# Nanobody variants against a DUF3037 domain-containing protein

The target is a DUF3037 domain-containing protein from Actinomycetota.

Target sequence: MRDVYEYAVIRVVPRVERGELINAGVVLYCQPRDYLCARVELDETRLHALDAHADVDGVRHALGAYELSCTTDAGPLGGEPLGSRFRWLTAPRSTIVQTGPVHAGLTADPGAELERLVARLVRSL

Starting nanobody: QLQLVESGGGLVQAGGSMRLSCAASRNIDFYLMGWHRQAPGKQRELVAKIGKYLAVYADSVKGRFTISRDNTKNTVYLQMNSLKVEDTAVYYCAAWSRPEHKYYWGQGTQVTVSS

This is the structural model for those sequences.
Amino acid sequence: MRDVYEYAVIRVVPRVERGELINAGVVLYCQPRDYLCARVELDETRLHALDAHADVDGVRHALGAYELSCTTDAGPLGGEPLGSRFRWLTAPRSTIVQTGPVHAGLTADPGAELERLVARLVRSL
Amino acid sequence: QLQLVESGGGLVQAGGSMRLSCAASRNIDFYLMGWHRQAPGKQRELVAKIGKYLAVYADSVKGRFTISRDNTKNTVYLQMNSLKVEDTAVYYCAAWSRPEHKYYWGQGTQVTVSS
């Protein structure tokens, strides 16, 4: 049984005026499975290639916040339905760490799909 | 199956320090690790959790407790400083599994803080 899911890439835009970015994670929501999860993976070499003065610690902190906001326990978004958390996490922003557009797909296993998207969209292979 | 075993608990005087350890039976790189506690007559509560780049803490322990991980030893630690009687509880190691979207729990270790 395949269910509809939504995802967005988590990206780093170190210098907004230049518009250059790297992908550094994926957040995925599958409402029928009550699944919300994010994976984050920063390539610091690529980040510094775009901006030698990038605040790597600030970028790590923001990426970490995406990752930790998806657990089912308490936090800044604790108690919110997973769909509302996803909409908040993926809302358009002009910050250094932000998501790209939301995309939809079909999957029988949202956990496996998240890993596939990270491999394809975040890692250079 | 992931198994978690806590150690390091015991009796300590208020104002003292204690370090808890949690040994995992498998590679912890892919889990979100954490510590929870349950005081007598109360609900289990989050103490701290640690992901790839960030650790977060309950307000009641900020500045006193530090969570850390050593992935080469598959071990998570909770350093507890400036302990208070209110910190008395059973402390549980927790691992959040992304594929299963659920927690795995240890058996817990008792921490008792005396005045």

All structures and binding effects here are computed rather than measured, so they may be mistaken.

1. The first round combines K52I in CDR2 with R98I and H101Y in CDR3. K52 hydrogen-bonds to target V40 and E67, R98 lies against target C37 and R39 while salt-bridging E67, and H101 meets target Y35 and L36. The variant comes out far behind the start in the prediction. It has no reliable placement on the target, perhaps because so much polar pairing goes at once, and the start remains the working design.

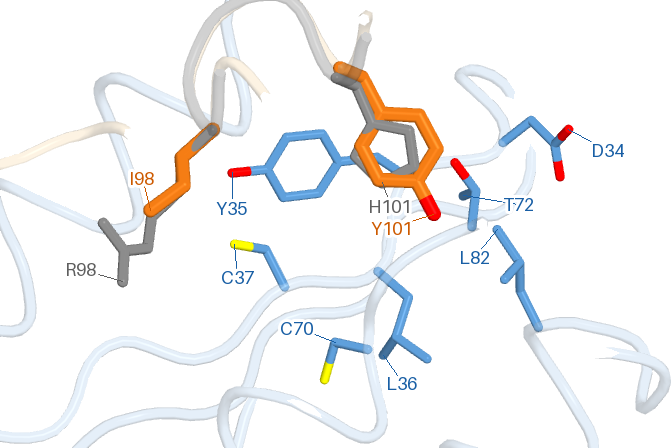
H101Y and R98I near target Y35, L36 and C37, with old side chains in gray, new ones in orange and target residues in blue. Only one of the repeated predictions is pictured each time, with dashes for its possible hydrogen bonds; the text goes by what most predictions agree on, which may be fewer bonds.

2. Next come L54V and V56I in CDR2. L54 rests on a target helix, across H61, G64, A65 and L68, and V56 also touches that L68. The prediction puts the pair behind the working design. I56 keeps its contact, but V54 no longer reaches target A65. Leucine's extra length probably helps cover the shallow patch formed by the target's glycine and alanine, though neither swap is tested alone.

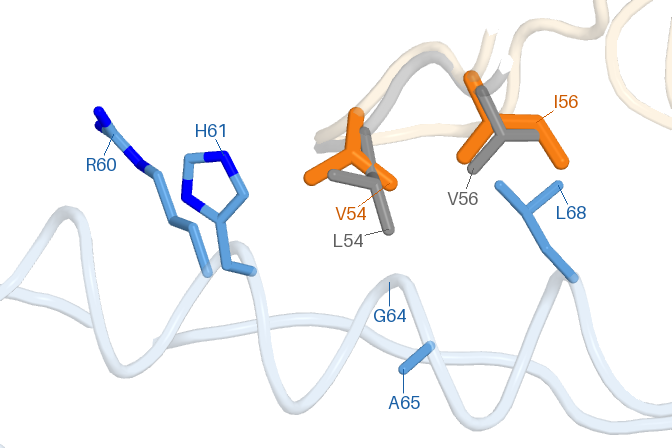
L54V and V56I beside target H61, G64, A65 and L68.

3. K52R and Y53P change neighbors in CDR2. K52 bonds to target V40 and E67, while Y53 lies against target V40, R60 and L63 and hydrogen-bonds to the backbone of L42. This variant falls far behind in the prediction, with no dependable pose. Proline is the likelier culprit, since it removes the aromatic ring and constrains the loop backbone.

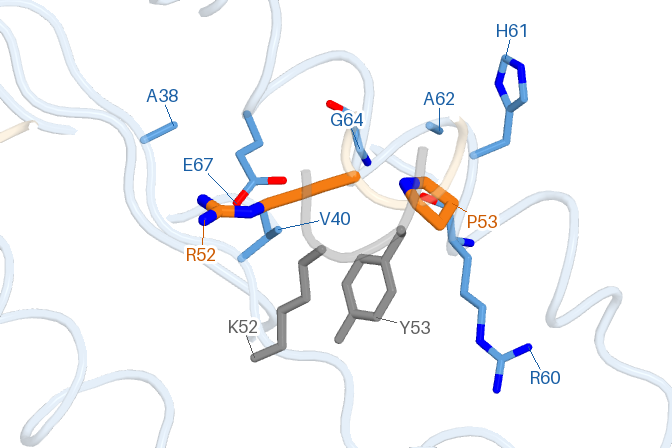
K52R and Y53P, overlaid on the earlier design's pose, near target V40, R60 and E67.

4. This round takes G51R and Y53V in CDR2 with R98I in CDR3. G51 only grazes target E67 and L68, Y53 spans target V40, R60 and L63, and R98 pairs with target E67. In the prediction the combination lands far behind, and no trustworthy complex emerges. Crowding where the glycine was could contribute, as could losing the tyrosine, but the effects cannot be separated.

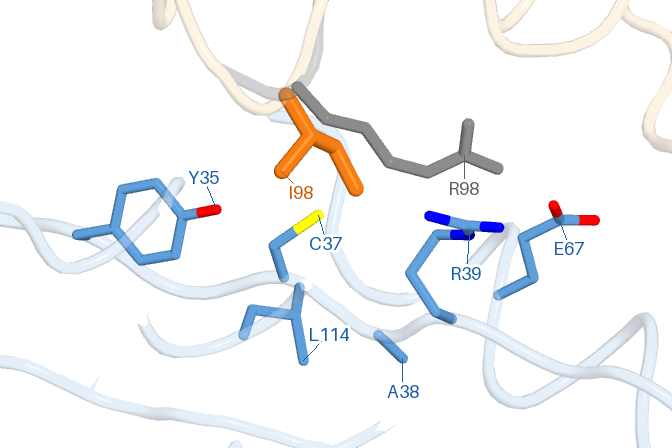
R98I, superposed on the earlier design's pose, with target Y35, C37, R39 and E67.

5. R98Y and P99R sit together in CDR3. R98 has its salt bridge to target E67 but also lies close to the like charge of target R39, and P99 makes no lasting contact. The pair comes out ahead in the prediction and becomes the working design. Y98 keeps the backbone bond to target Y35, packs against C37 and R39, and hydrogen-bonds to E67. R99 reaches target G111 and A112 and forms salt bridges with D109 and E115. Elsewhere, binder D29 gains a backbone bond to target R39, and K52 trades its bond to target V40 for a salt bridge with E41. Relief of repulsion, the added contacts, or both could explain the gain.

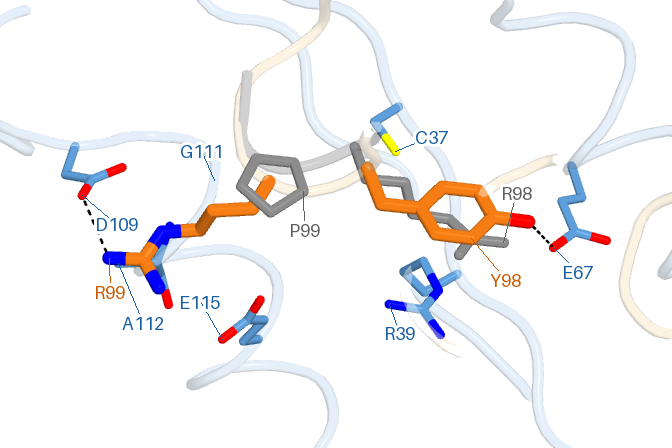
R98Y and P99R among target R39, E67, D109 and E115.

6. L54K alone replaces the CDR2 leucine that covers target H61, G64, A65 and L68. The predicted result is far behind the working design, with no convincing docked arrangement. A plausible reading is that, with the rest of the interface unchanged, a charged amine is hard to accommodate on this largely nonpolar patch.

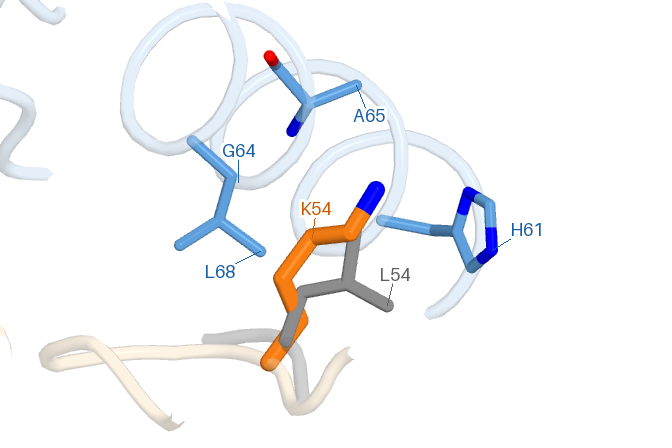
L54K, placed on the earlier design's pose, against target H61, G64, A65 and L68.

7. R99H changes the CDR3 arginine that pairs with target D109 and E115. The two designs come out about level in the prediction, and the working design keeps R99. Histidine still touches target G111 and A112 but makes neither salt bridge. Those bridges therefore seem to add little, as is common for charge pairs that compete with water.

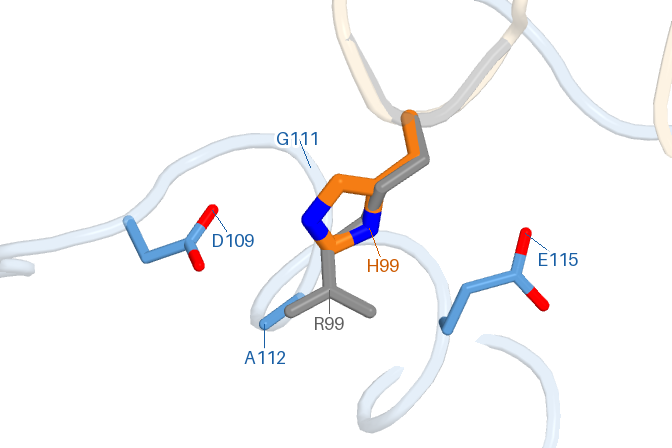
R99H next to target D109, G111, A112 and E115.

8. L32M in CDR1 joins K49N and L54K in CDR2. L32 touches target L68 and T71, K49 bonds to target L68 and T71 and salt-bridges D73, and L54 covers the helix around target G64. The prediction is roughly a tie, so the working design stands. M32 and N49 both reach target T72, with N49 giving up the lysine's contacts, and V56 picks up target A74. K54 lies along the helix and hydrogen-bonds to target H61. Set beside round 6, this suggests that the companion swaps let the binder settle in a way that accommodates lysine.

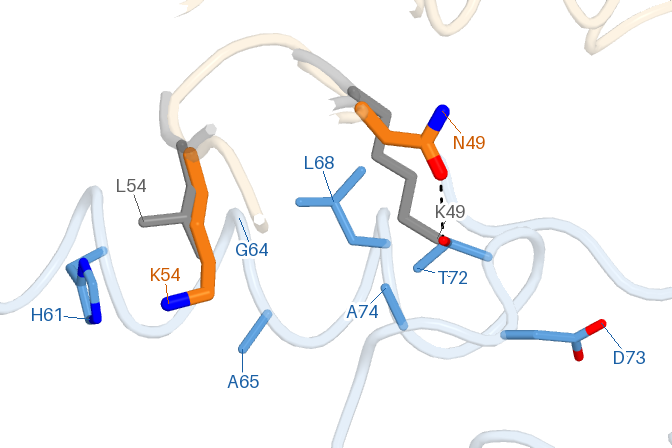
L54K and K49N with target H61, L68, T72 and D73.

9. Y53I and V56A both shorten CDR2 side chains. Y53 contacts target V40, R60 and L63 and bonds to the L42 backbone, while V56 leans on target L68. Together they come out behind in the prediction. I53 retains the packing partners but loses the hydrogen bond, and A56 scarcely reaches target L68. Either loss could account for the result.

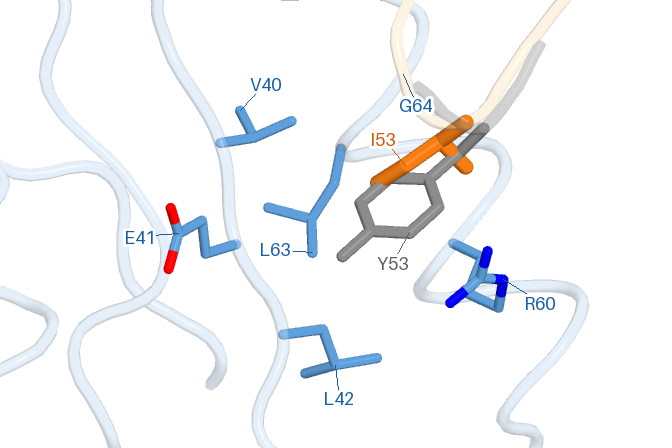
Y53I among target V40, L42, R60 and L63.

10. K52T in CDR2 is paired with Y98I in CDR3. K52 salt-bridges target E41, and Y98 lies on target C37 and R39 while bonding to E67. The prediction places this variant behind. T52 gains a hydrogen bond to target E67 but loses the salt bridge, and I98 keeps the strand contacts while letting go of E67. Binder F30 now meets target R39, and L32 leaves target L68. The missing charge may matter, but the round does not isolate it.

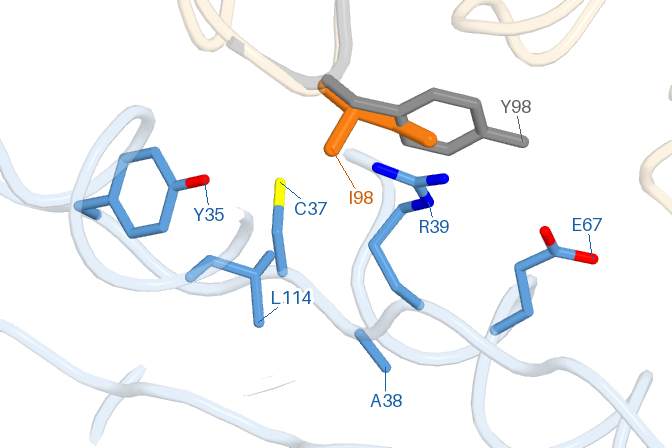
Y98I near target Y35, C37, R39 and E67.

11. K52D reverses the charge of the CDR2 lysine, which pairs with target E41 and bonds through its backbone to target E67. It comes out behind in the prediction. The backbone bond survives, but the salt bridge goes and the new carboxylate sits close to that of target E67. An acid seems poorly suited to a spot flanked by glutamates.

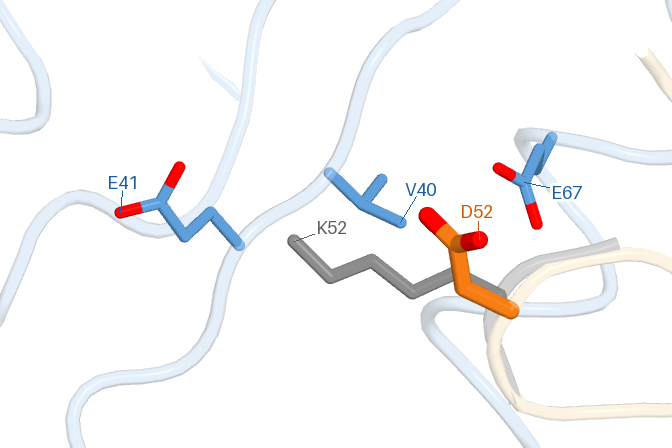
K52D with target V40, E41 and E67.

12. Here L32I in CDR1 accompanies K52F in CDR2. L32 rests on target L68 and T71, and K52 has its salt bridge to target E41. The variant ends up far behind in the prediction. I32 adds contact with target E67, F52 keeps only the backbone bond to that residue, and binder D29 loses its bond to target R39. A bulky nonpolar ring probably fits badly among these acidic groups.

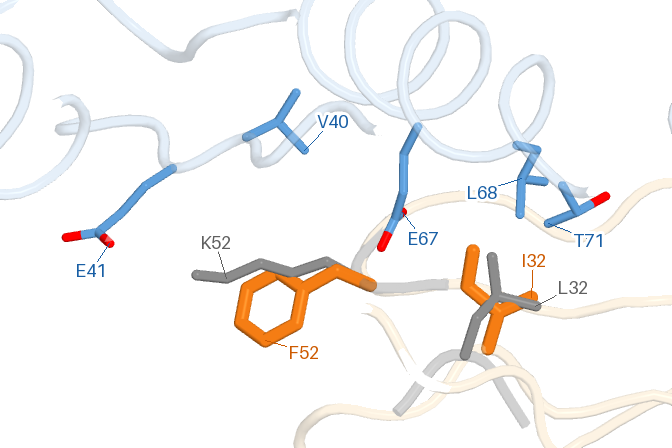
L32I and K52F beside target E41, E67, L68 and T71.

13. K52N puts a neutral amide in place of the CDR2 lysine that pairs with target E41. The prediction leaves it behind the working design. N52 packs and hydrogen-bonds with target E67, but the salt bridge is gone, and target R39 gains binder F30 while losing its bond to D29. Together with K52D, this suggests that polarity alone cannot replace lysine's reach and positive charge.

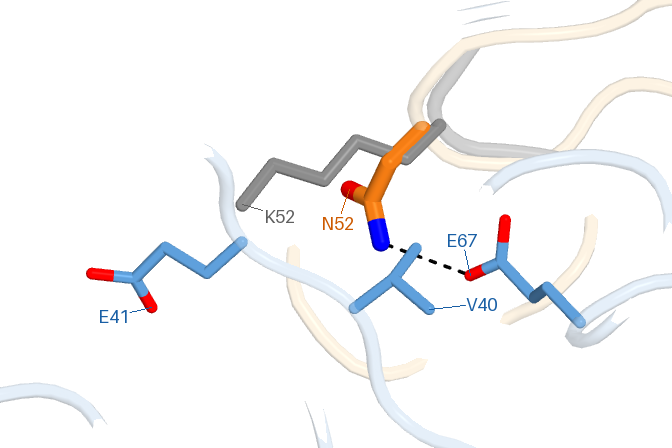
K52N alongside target V40, E41 and E67.

14. K49H in CDR2 comes with R99W in CDR3. K49 engages target L68, T71 and D73, and R99 pairs with target D109 and E115. The two swaps come out far behind in the prediction. H49 contacts only target T72, W99 packs around target G111 without salt bridges, and binder D29 and Y103 lose hydrogen bonds. Since round 7 shed the same bridges harmlessly, suspicion falls on H49 or the tryptophan's bulk.

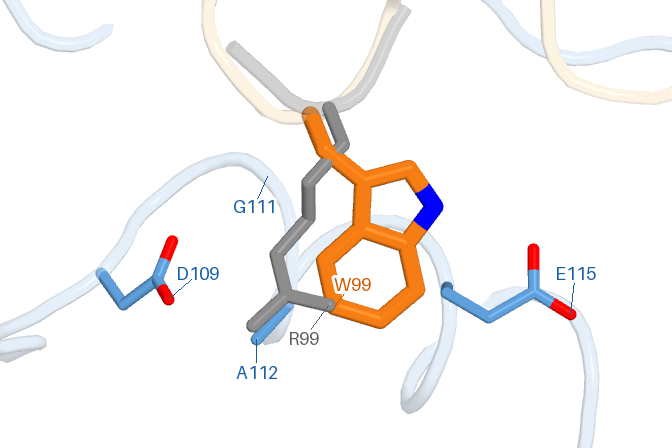
R99W near target D109, G111, A112 and E115.

15. L32I now appears alone, changing the CDR1 leucine that touches target L68 and T71. It comes out ahead in the prediction and is carried into the working design. I32 keeps those partners and adds target E67. Binder W96 gains target C70 and H101 packs against target L36, although D29 loses its bond to target R39. Branching nearer the backbone may fit this helix better, and the result points to K52F as the main liability in round 12.

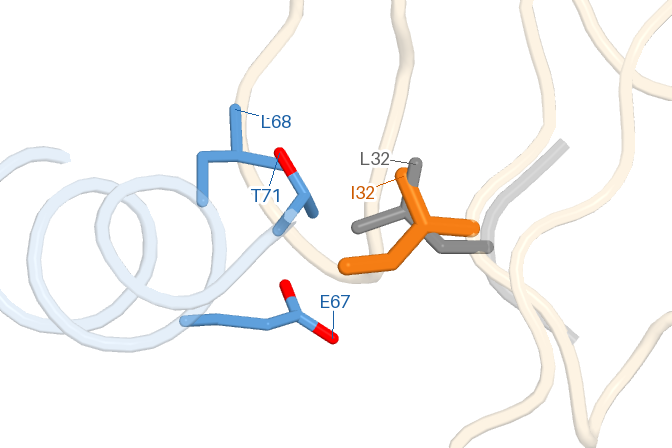
L32I against target E67, L68 and T71.

16. K49R in CDR2 is combined with W96F and Y98I in CDR3. K49 bonds to target L68, T71 and D73, W96 touches target C37, C70 and T71, and Y98 contacts target Y35, C37, R39 and E67. The prediction puts the trio ahead, making it the working design. R49 keeps the hydrogen bonds without the salt bridge, F96 stays on target C37 and T71, and I98 holds the strand but releases target E67. Meanwhile binder D29 regains its bond to target R39, and F30 settles against target R39 and E115. Smaller CDR3 side chains may let CDR1 approach more closely, though no single swap can take the credit.

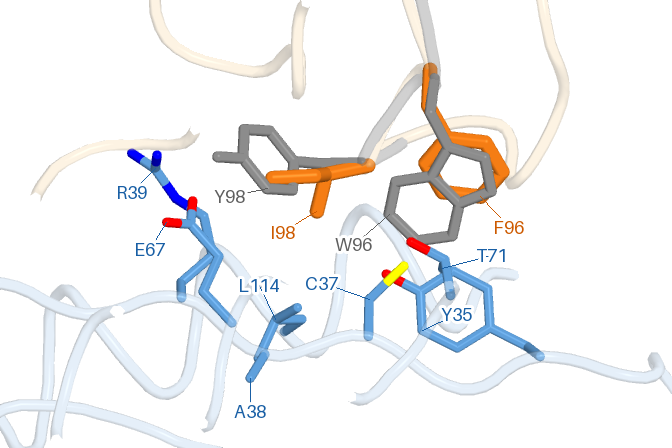
Y98I and W96F with target Y35, C37, R39 and T71.

17. I32P in CDR1 and V56W in CDR2 alter residues that both lean on target L68, with I32 also touching target E67. In the prediction this pair drops far behind. P32 only brushes E67, and W56 contacts target A74 instead of L68. Binder R49 loses its bond to that leucine's backbone, and D29 and F30 lose contacts too. The swaps appear to unseat the binder from the helix.

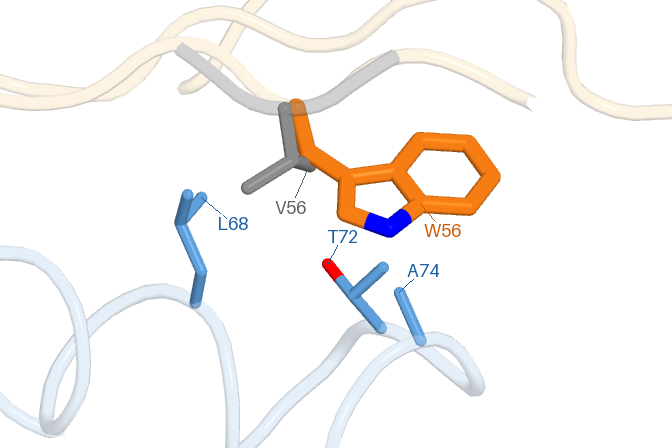
V56W near target L68, T72 and A74.

18. R49F in CDR2 goes with F96M in CDR3. R49 hydrogen-bonds to target T71 and the L68 backbone, and F96 lies on target C37 and T71. The variant comes out far behind in the prediction. F49 touches target T72 but has no side-chain donor for those bonds, and M96 loses target C37. Binder D29, F30 and Y53 also shed contacts, suggesting a disturbance that spreads beyond the swapped positions.

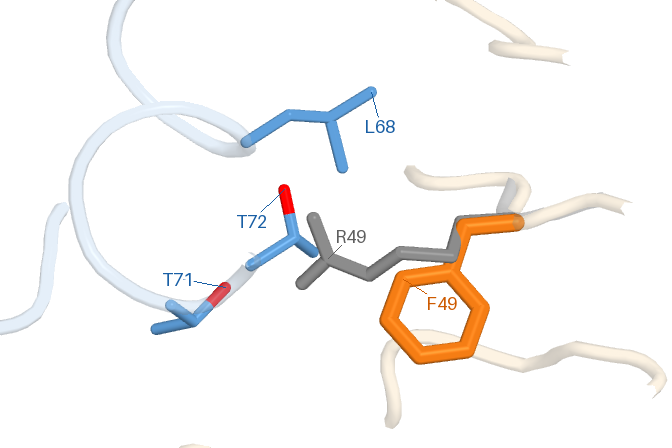
R49F beside target L68, T71 and T72.

The best design overall is the working design from round 16, which differs from the start by L32I, K49R, W96F, R98I and P99R. It comes out far ahead of the start in the prediction, and its interface is modelled with confidence.

Final nanobody: QLQLVESGGGLVQAGGSMRLSCAASRNIDFYIMGWHRQAPGKQRELVARIGKYLAVYADSVKGRFTISRDNTKNTVYLQMNSLKVEDTAVYYCAAFSIREHKYYWGQGTQVTVSS

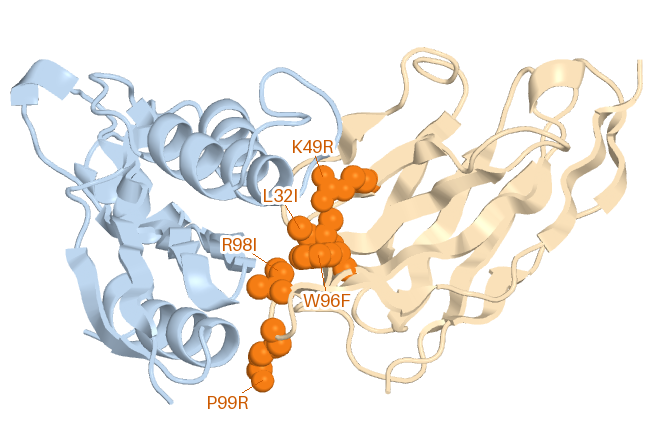
The whole final complex, with the target in pale blue, the binder in pale orange and side chains that differ from the start as orange spheres.

The predictions favor a binder that covers the target helix from R60 to T71 with nonpolar side chains and hydrogen-bonds along the neighboring stretch from D34 to L42. On the helix, they prefer isoleucine at binder position 32, the only gain traced to a single swap, together with leucine at 54 and valine at 56. Binder position 49 does best with a long hydrogen-bond donor, arginine or lysine, reaching target T71 and the L68 backbone.

Near target V40 and E41, the predictions favor lysine at binder position 52, where every variant carrying a replacement falls behind. Tyrosine suits 53, supplying both a ring for packing and a bond to the backbone of target L42. In CDR3, phenylalanine at 96 and isoleucine at 98 cover target C37, at least in the company of R49, while H101 meets target D34 to L36. Binder D29 and F30 add support at target R39. Position 99 appears less important, since arginine and histidine fare alike and R99 has no steady contact in the final model.

The predictions disfavor acidic, short polar or bulky nonpolar residues at binder position 52. Lysine at 54 fares very poorly alone and is tolerated only alongside L32M and K49N. Proline at 32 or 53, an aromatic ring at 49 and tryptophan at 56 also look best avoided, although each is seen only in combination with other swaps.